# Fitting a minibinder to a NUDIX hydrolase

The target is a NUDIX family hydrolase from Amygdalobacter nucleatus, or possibly one domain of it: MNMNFAEFFNHEIDFSGTKVALIIGDKVLSTLRDDIPTIPFPDMWELPGGCREANESGFECGQREILEELGINLDKASLLWAKQYKGLVSDKNSFFAVATISQSQIDQIKFGDEGQGYKLMTFSEFLNDSNVIPGLKVRLQDYLQATNQS

The starting design is a 94-residue minibinder: MSPADKLADFYYDKAKEYLGDDWDIKVYRIKFTDYDGNEVYFVALEAIKDDPDGKNKIRFRAWQFIKKDDDDGYYAIAYVKYNGELNYYYFRFR

Predicted structure:
């Protein structure tokens, strides 16, 4: 599969935010949203990421959010996929990216102040769990189909 | 009436219609400024009651982001969580 990351690195793209599926083997790192009624998708499993700030590219947004939420660095060399999707809560497009994560990086995670925690889910668990945000299942499914993974 | 007020009323009315009188229903409206400087509202509903056995809470939640100057073309996703099962509803206002 050949991916062009030009849009993902482009500061001029108008987008609302970035979510990143950090994968190792057949697993994705998932984060559990706070259980409060004043946020969207409360108490549901999602992926690290968040809203665009300043003049960030999609990559820089994902990198900043992953550093804030997990205390680890997103490396350009780890990118496998990046696409724009219609936003789940915004009228702007948002980026969905897939990147590899190593066991060493997982061991170094320092989970931030937002959310209830994180865990590794198999792709099957993520796609079938009723508590995972449905739009993120669609996006992960698209990646798996395009890269011929199950 | 603003789009946010219409959405809040819609959520309350739908919760009453579907859930009945034995639920504790609260509606939230939070104003903030988005990336582009637009005034935006987050409108949310939470309805709660005890399950029949009294062991757990049953929750109904709905939410949507509405800009101040939106017309009536907005919509929302709502869910009901009970015994780990989620059901989603999709609404469009007119």
């Amino acid at each position: 599969m050949n991916m062009n990351f030009a849009e993902f690195f482009n500061h001029e793209i108008d987008f609302s935010g970035t979510k990143v599926a950090l994968i190792i083997g057949d697993k994705v790192l998932s984060t559990l949203r706070d259980d409060i009624p004043t946020i969207p998708f409360p108490d549901m499993w999602e992926l690290p990421g968040g809203c665009r700030e300043a003049n960030e590219s999609g990559f820089e947004c994902g990198q900043r959010e992953i550093l804030e939420e997990l205390g680890i660095n997103l490396d350009k060399a780890s990118l496998l996929w990046a696409k724009q999707y219609k936003g789940l809560v915004s009228d702007k497009n948002s980026f969905f990216a897939v990147a590899t994560i190593s066991q060493s990086q997982i061991d170094q995670i320092k989970f931030g102040d937002e959310g209830q925690g994180y865990k590794l889910m198999t792709f099957s668990e993520f796609l079938n769990d009723s508590n995972v945000i449905p739009g993120l299942k669609v996006r992960l499914q698209d990646y798996l189909q395009a890269t011929n993974q199950s | 009436m603003s789009p946010a007020d219409k959405l809040a009323d819609f959520y309350y009315d739908k919760a009453k219609e579907y859930l009945g009188d034995d639920w504790d229903i609260k509606v939230y409206r939070i104003k903030f400024t988005d990336y582009d400087g637009n005034e935006v509202y987050f409108v949310a509903l939470e309805a709660i009651k005890d399950d029949p056995d009294g062991k757990n809470k049953i929750r109904f939640r709905a939410w949507q982001f509405i800009k101040k100057d939106d017309d009536d073309g907005y919509y929302a996703i709502a869910y009901v969580k009970y015994n780990g099962e989620l059901n989603y509803y999709y609404f469009r206002f007119r």

The site centres on a target loop running from D35 to P42, rich in prolines and nonpolar side chains, and continues into strand residues D43 and M44. Around it lie target R52 to N55, V89, D91, K92, S130, N131 and P134. The binder meets this surface with a five-stranded sheet and its loops.

However plausible they seem, all structures and binding effects here are computed, not measured. Each trial alters the working design, meaning the best so far, and is compared with it.

## Strand 5 and helix 1

Problem 1. What is the expected effect on binding of E to Q at position 85 with F to L at position 91?

Solution. Binding is predicted to improve, and both changes enter the working design. Neither strand 5 position holds a steady contact with the target, before or after, but strand 4 shifts. Binder Y79 moves from target P42 to F41. Binder K81 trades its salt bridge with target D43 for a hydrogen bond to that residue's backbone and contact with M44. The benefit may be indirect, and neither change can be credited alone.

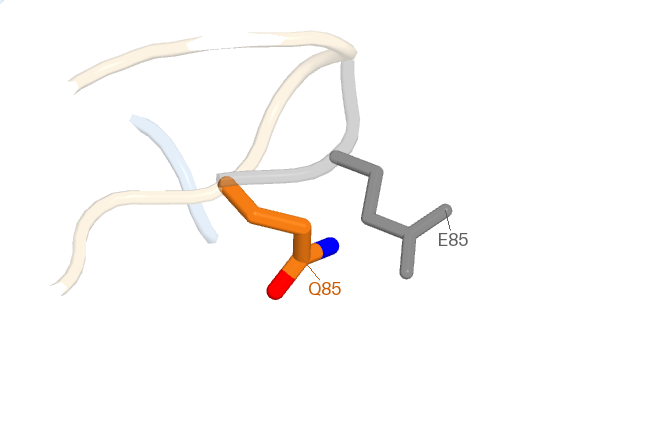
E to Q at position 85, with the old binder laid onto the new pose and no target residue near enough to draw; close-ups show old side chains in gray, new ones in orange and target residues in blue. Each close-up shows one of several predicted models, with close polar atoms joined by dashes; the text counts only contacts that most of the models share.

Problem 2. How do D to N at position 9 and N to K at position 56 affect binding?

Solution. They leave predicted binding about as it is, and are not kept. Binder position 9 is in helix 1 and position 56 in a loop. Neither engages the target steadily in either form, which probably explains why the added positive charge matters little.

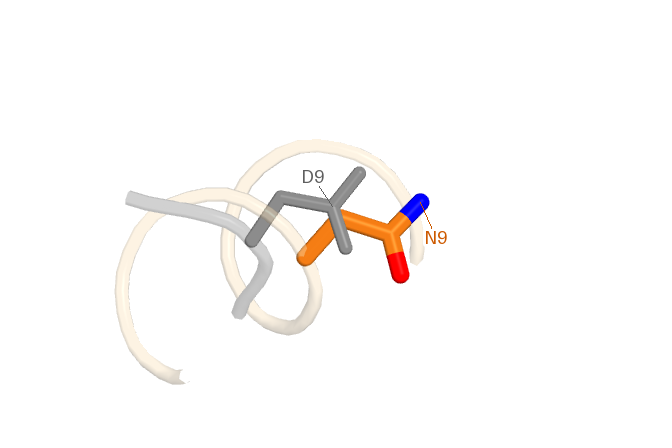
D to N at position 9, with no target residue near enough to draw.

## Strand 3 and the loop beyond it

Problem 3. A colleague thinks F to L at position 65 weakens binding. Is that so?

Solution. Yes, the model predicts weaker binding, so F65 stays. Its ring, on binder strand 3, rests against target P40 and V89, whereas leucine reaches only V89. Binder I30 also loses target T38, and binder Y35 loses target E53. Leucine is nonpolar too, but apparently lacks the breadth to span both residues.

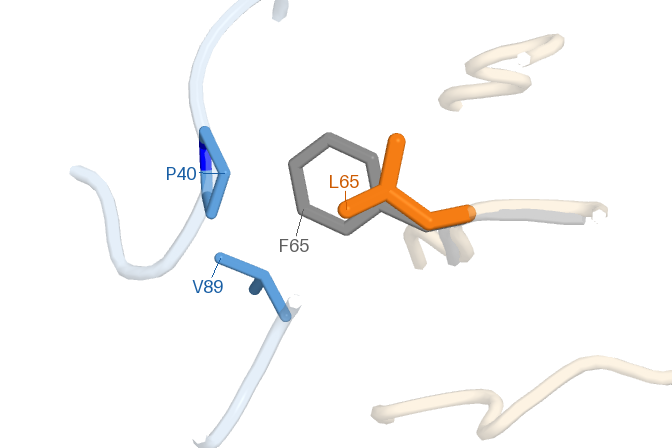
F to L at position 65, with target P40 and V89.

Problem 4. What binding outcome is expected from K to E at position 67?

Solution. Binding is likely impaired in the prediction, and the change is dropped. Binder K67, in a loop, forms a salt bridge with target D91 and a hydrogen bond to the backbone of V89. Glutamate loses both and sets a negative charge beside D91, so repulsion is a reasonable explanation. Farther off, hydrogen bonds from binder K81 to target D43 and from binder G84 to target S130 disappear.

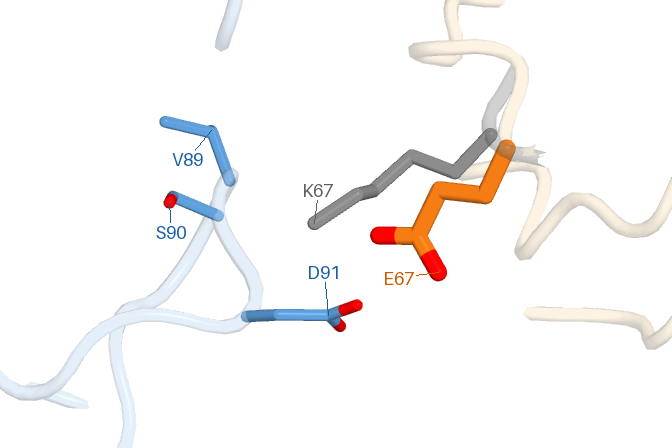
K to E at position 67, with target V89, S90 and D91.

Problem 5. What happens to binding with Y to A at position 28, R to N at position 61 and K to Q at position 67?

Solution. Predicted binding erodes severely, and the working design stands. The variant cannot be placed reliably on the target, so only the old contacts are known. Binder Y28, on strand 1, lies against target P37 and T38. Binder R61, on strand 3, pairs with target D35 and leans on P42. Removing that ring and the charges of R61 and K67 plausibly undoes several supports at once, though their shares cannot be separated.

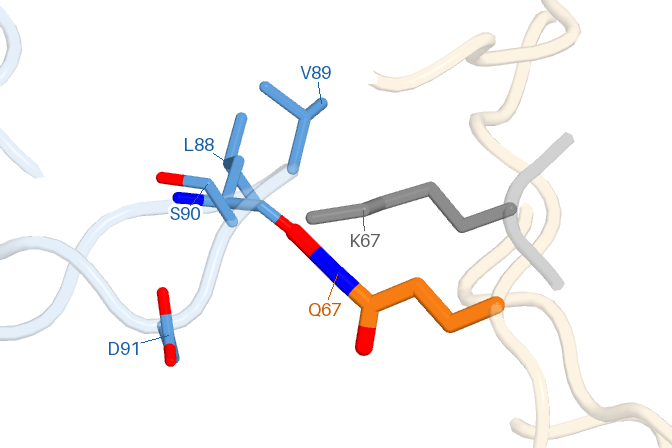
K to Q at position 67, with target L88, V89, S90 and D91.

## Strands 1, 4 and 5

Problem 6. Does a variant with I to Y at position 30, K to Y at position 81 and L to E at position 91 bind more poorly, as a colleague suspects?

Solution. Yes, it is predicted to, and it is set aside. On strand 1, binder I30 sits against target T38, which the larger tyrosine only grazes. Binder Y81 keeps the lysine's contacts with target M44 and N131 but loses its hydrogen bonds to the backbone of P42 and D43. Binder position 91 still has no steady partner. New contacts from binder Y35 and D36 to target R52 and K92 apparently fail to compensate.

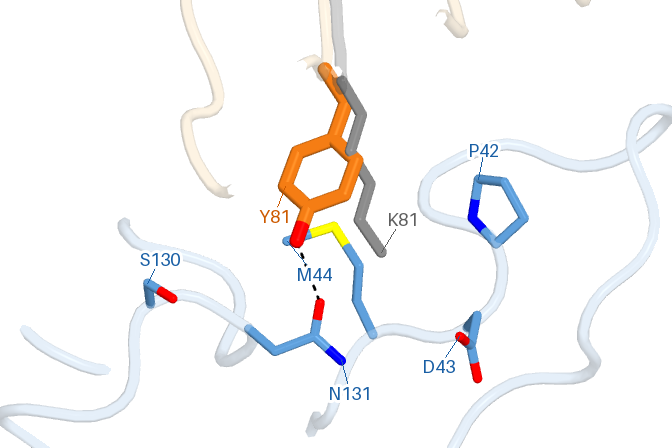
K to Y at position 81, with target P42, D43, M44, S130 and N131.

Problem 7. How is L to R at position 86 expected to compare with the working design?

Solution. Predicted binding improves, and R86 is carried forward. Binder L86, on strand 5, nestles against target F41, M44 and P134. Arginine keeps M44, forms a salt bridge with D43, and hydrogen-bonds to N131 and the backbone of P42 and D43. It also touches S130 and bonds to it through its own backbone. Its long stem and charged tip seem to suit this partly nonpolar, partly acidic patch.

Nearby, binder K81 lets go of target D43 and M44, binder Y79 returns from target F41 to P42, and binder I77 picks up F41.

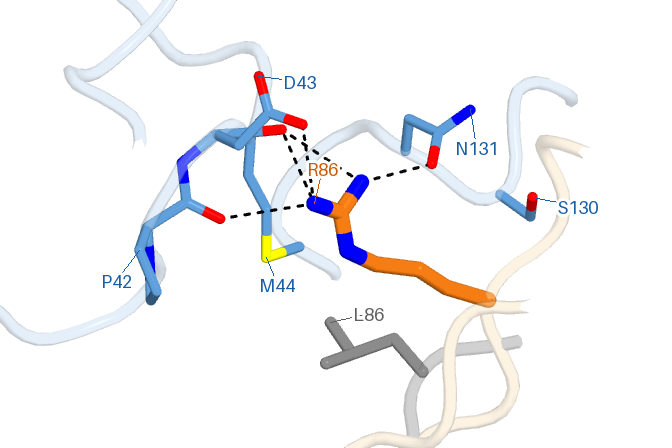
L to R at position 86, with the old binder laid onto the new pose, beside target P42, D43, M44, S130 and N131.

## Across the sheet and its loops

Problem 8. Briefly, how do I to Q at position 30, Y to R at position 35 and F to Y at position 65 alter binding?

Solution. Modelled binding falls sharply, with no dependable pose, and none is kept. In the working design, binder loop residue Y35 lies along target R52, E53 and A54 and hydrogen-bonds to the A54 backbone. Arginine there might be repelled by R52. The other changes add polar groups where binder I30 meets target T38 and binder F65 meets target P40 and V89. Any of the three could be responsible.

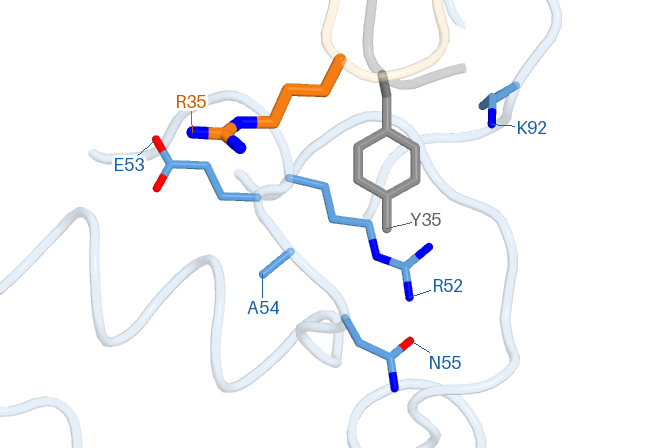
Y to R at position 35, with the variant laid onto the earlier pose, near target R52, E53, A54, N55 and K92.

Problem 9. A colleague expects poorer binding from D to L at position 36, F to T at position 42 and Y to F at position 75. Does the model agree?

Solution. Yes, predicted binding is far weaker, no convincing complex emerges, and the changes are discarded. Binder F42, on strand 2, covers target T38, I39 and P40, probably too much surface for threonine. Leucine cannot reproduce the salt bridge from binder loop residue D36 to target K92, although it removes a like charge near target D14. Binder Y75, on strand 4, only brushes target L88 and V89. The first two changes are thus the likelier causes, but neither is isolated.

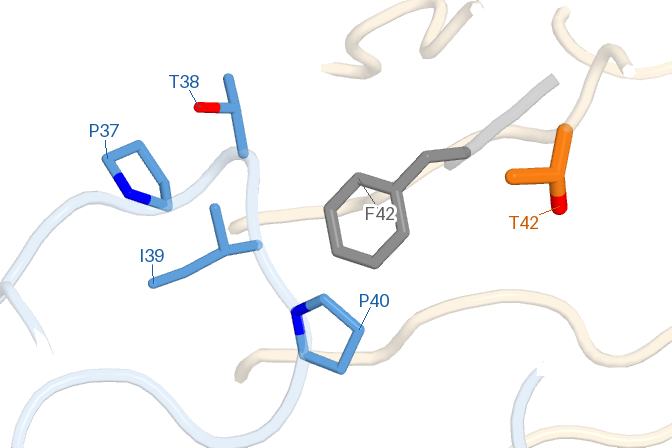
F to T at position 42, with target P37, T38, I39 and P40.

Problem 10. What is the expected result of G to L at position 84, R to N at position 86 and Y to E at position 88?

Solution. Predicted binding is greatly impaired, the pose becomes uncertain, and the working design is unchanged. Binder G84 hydrogen-bonds to target N131 through its backbone, in a loop that may not accommodate leucine. Asparagine lacks the reach and charge that binder R86 offers target D43. Glutamate replaces the ring that binder Y88, on strand 5, lays against target P134. Together these probably loosen this whole edge of the interface.

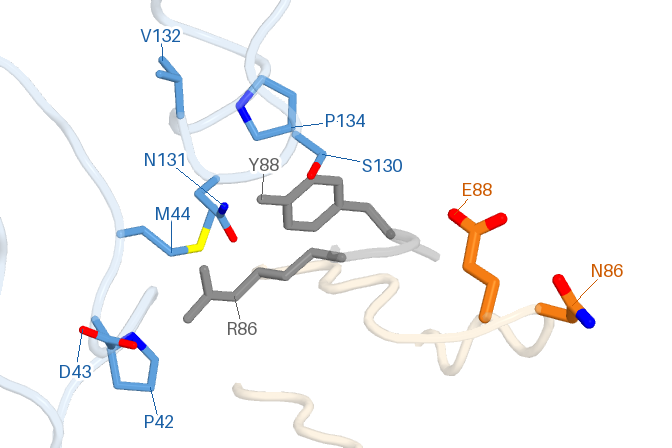
R to N at position 86 and Y to E at position 88, with the variant laid onto the earlier pose, near target D43, M44, S130, N131 and P134.

Problem 11. How do Y to Q at position 28 and R to F at position 86 affect binding?

Solution. They erode predicted binding heavily, leave no trustworthy pose, and are rejected. Glutamine removes the binder's ring from target P37 and T38. Phenylalanine cannot supply the salt bridge or side-chain hydrogen bonds of binder R86. Either loss could contribute.

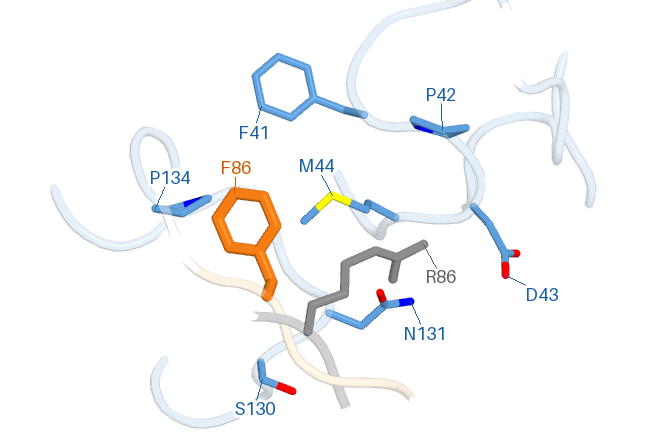
R to F at position 86, with target F41, P42, D43, M44, S130, N131 and P134.

Problem 12. Is a colleague right that E to K at position 39, I to D at position 77 and R to L at position 86 weaken binding?

Solution. No, binding is predicted to strengthen, and all three enter the working design. Binder position 39, on strand 2, has no steady contact in either form. On strand 4, binder I77 rests on target F41 and L88, while aspartate scarcely reaches F41. The restored binder L86 keeps target M44 and the backbone bond to S130 but gives up arginine's other polar contacts. Binder K81 gains a hydrogen bond to target N131, and binder Q85 loses one to target S130.

These contacts do not explain the gain. Since leucine fares worse than arginine in trial 7, the benefit presumably involves K39, D77 or both.

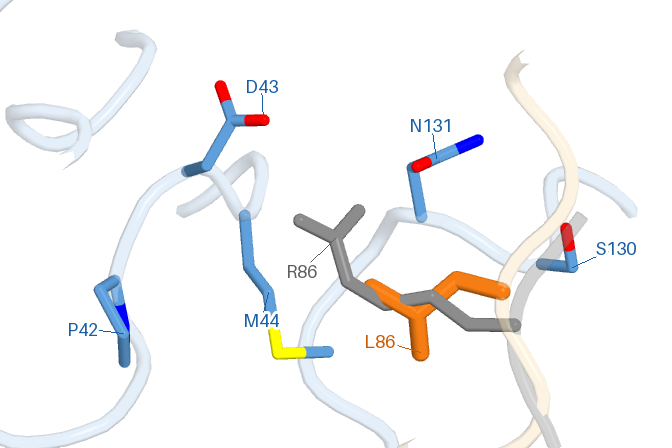
R to L at position 86, with target P42, D43, M44, S130 and N131.

## Strands 1, 3 and 5

Problem 13. What is the expected binding outcome of Y to F at position 28?

Solution. Predicted binding is comparable, and binder Y28 stays. Phenylalanine lies against target P37 and T38 just as tyrosine does, suggesting that the hydroxyl adds little.

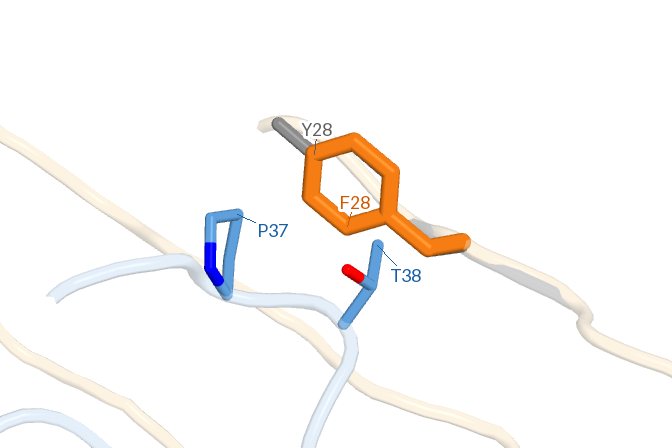
Y to F at position 28, with target P37 and T38.

Problem 14. In short, what do R to K at position 61 and L to Q at position 86 do to binding?

Solution. They cut predicted binding steeply, with no reliable placement, and neither is adopted. Lysine keeps the charge of binder R61, but its shorter reach and smaller tip may not serve both target D35 and P42. Glutamine puts an amide against target M44 without arginine's charge to attract D43. The trial cannot tell these explanations apart.

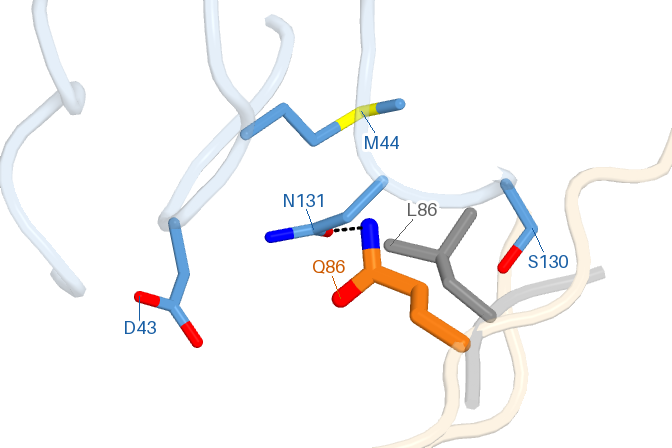
L to Q at position 86, with target D43, M44, S130 and N131.

Problem 15. A colleague believes Y to I at position 28 lowers affinity. Is that true?

Solution. Yes, predicted affinity is far lower, so the tyrosine remains. Isoleucine still touches target P37 and T38, yet distant contacts vanish: binder Y35 with target R52, binder Y79 with the target P42 backbone, and binder G84 with target N131. Given that phenylalanine is tolerated, a flat ring probably seats the binder in a way that a branched side chain cannot.

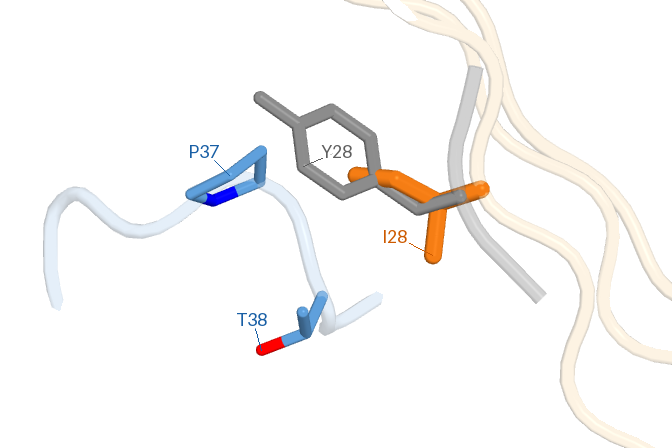
Y to I at position 28, with target P37 and T38.

Problem 16. What outcome is expected from R to M at position 61 with F to R at position 65?

Solution. Binding is predicted to be much worse, no credible pose is found, and both changes are dropped. Methionine cannot form the salt bridge from binder R61 to target D35. Arginine at position 65 brings a charge to the nonpolar target P40 and V89. Both are plausible costs.

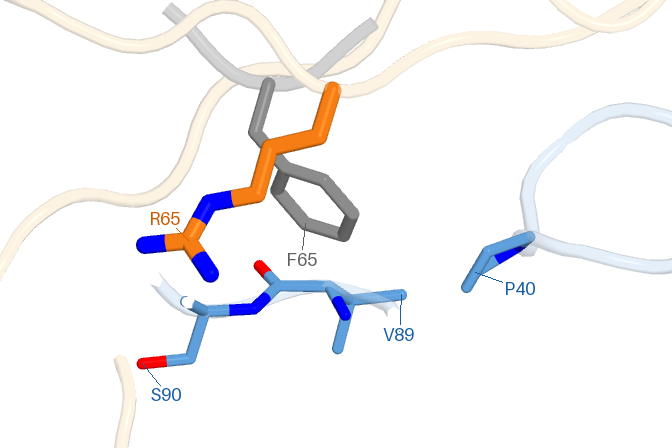
F to R at position 65, with the variant laid onto the earlier pose, near target P40, V89 and S90.

## What this target wants

The best design overall comes from trial 12: MSPADKLADFYYDKAKEYLGDDWDIKVYRIKFTDYDGNKVYFVALEAIKDDPDGKNKIRFRAWQFIKKDDDDGYYADAYVKYNGQLNYYYLRFR

It differs from the start by E to K at position 39, I to D at position 77, E to Q at position 85 and F to L at position 91. Its predicted binding is far better than the starting design's and its interface is modelled with confidence, although none of these four residues makes a steady target contact.

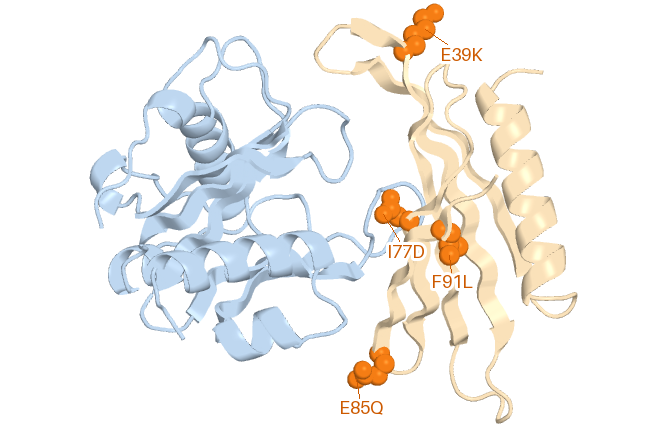
The final complex, with the target in pale blue, the binder in pale orange and side chains that differ from the start as orange spheres.

The predictions favor aromatic rings over the target's proline-rich loop. Binder position 28 takes Y or F against target P37 and T38, and position 65 prefers F to L against target P40 and V89. Binder F42 and W63 cover target T38 to P42 between them, with binder I30 and Y79 alongside, while binder Y35 rests on target R52 and A54 and binder Y88 on target F41 and P134. Of these six, W63 and Y79 are never changed and the rest only in combination, so their individual importance is inferred.

Around that core, the predictions favor complementary charges: binder R61 with target D35, binder K81 with target D43, and binder D36 with target K92. Binder position 67 does better as K than as E, even though its bridge to target D91 is not among the final contacts. Position 86 accepts L or R, each able to lay a hydrocarbon chain on target M44, and the backbones of binder positions 84 and 86 bond to target N131 and S130.

The predictions argue against replacing the rings at binder positions 28 and 65 with aliphatic side chains and against placing an acid beside target D91. More tentatively, they discourage giving up R61 or putting polar side chains where the binder's rings meet the target's prolines.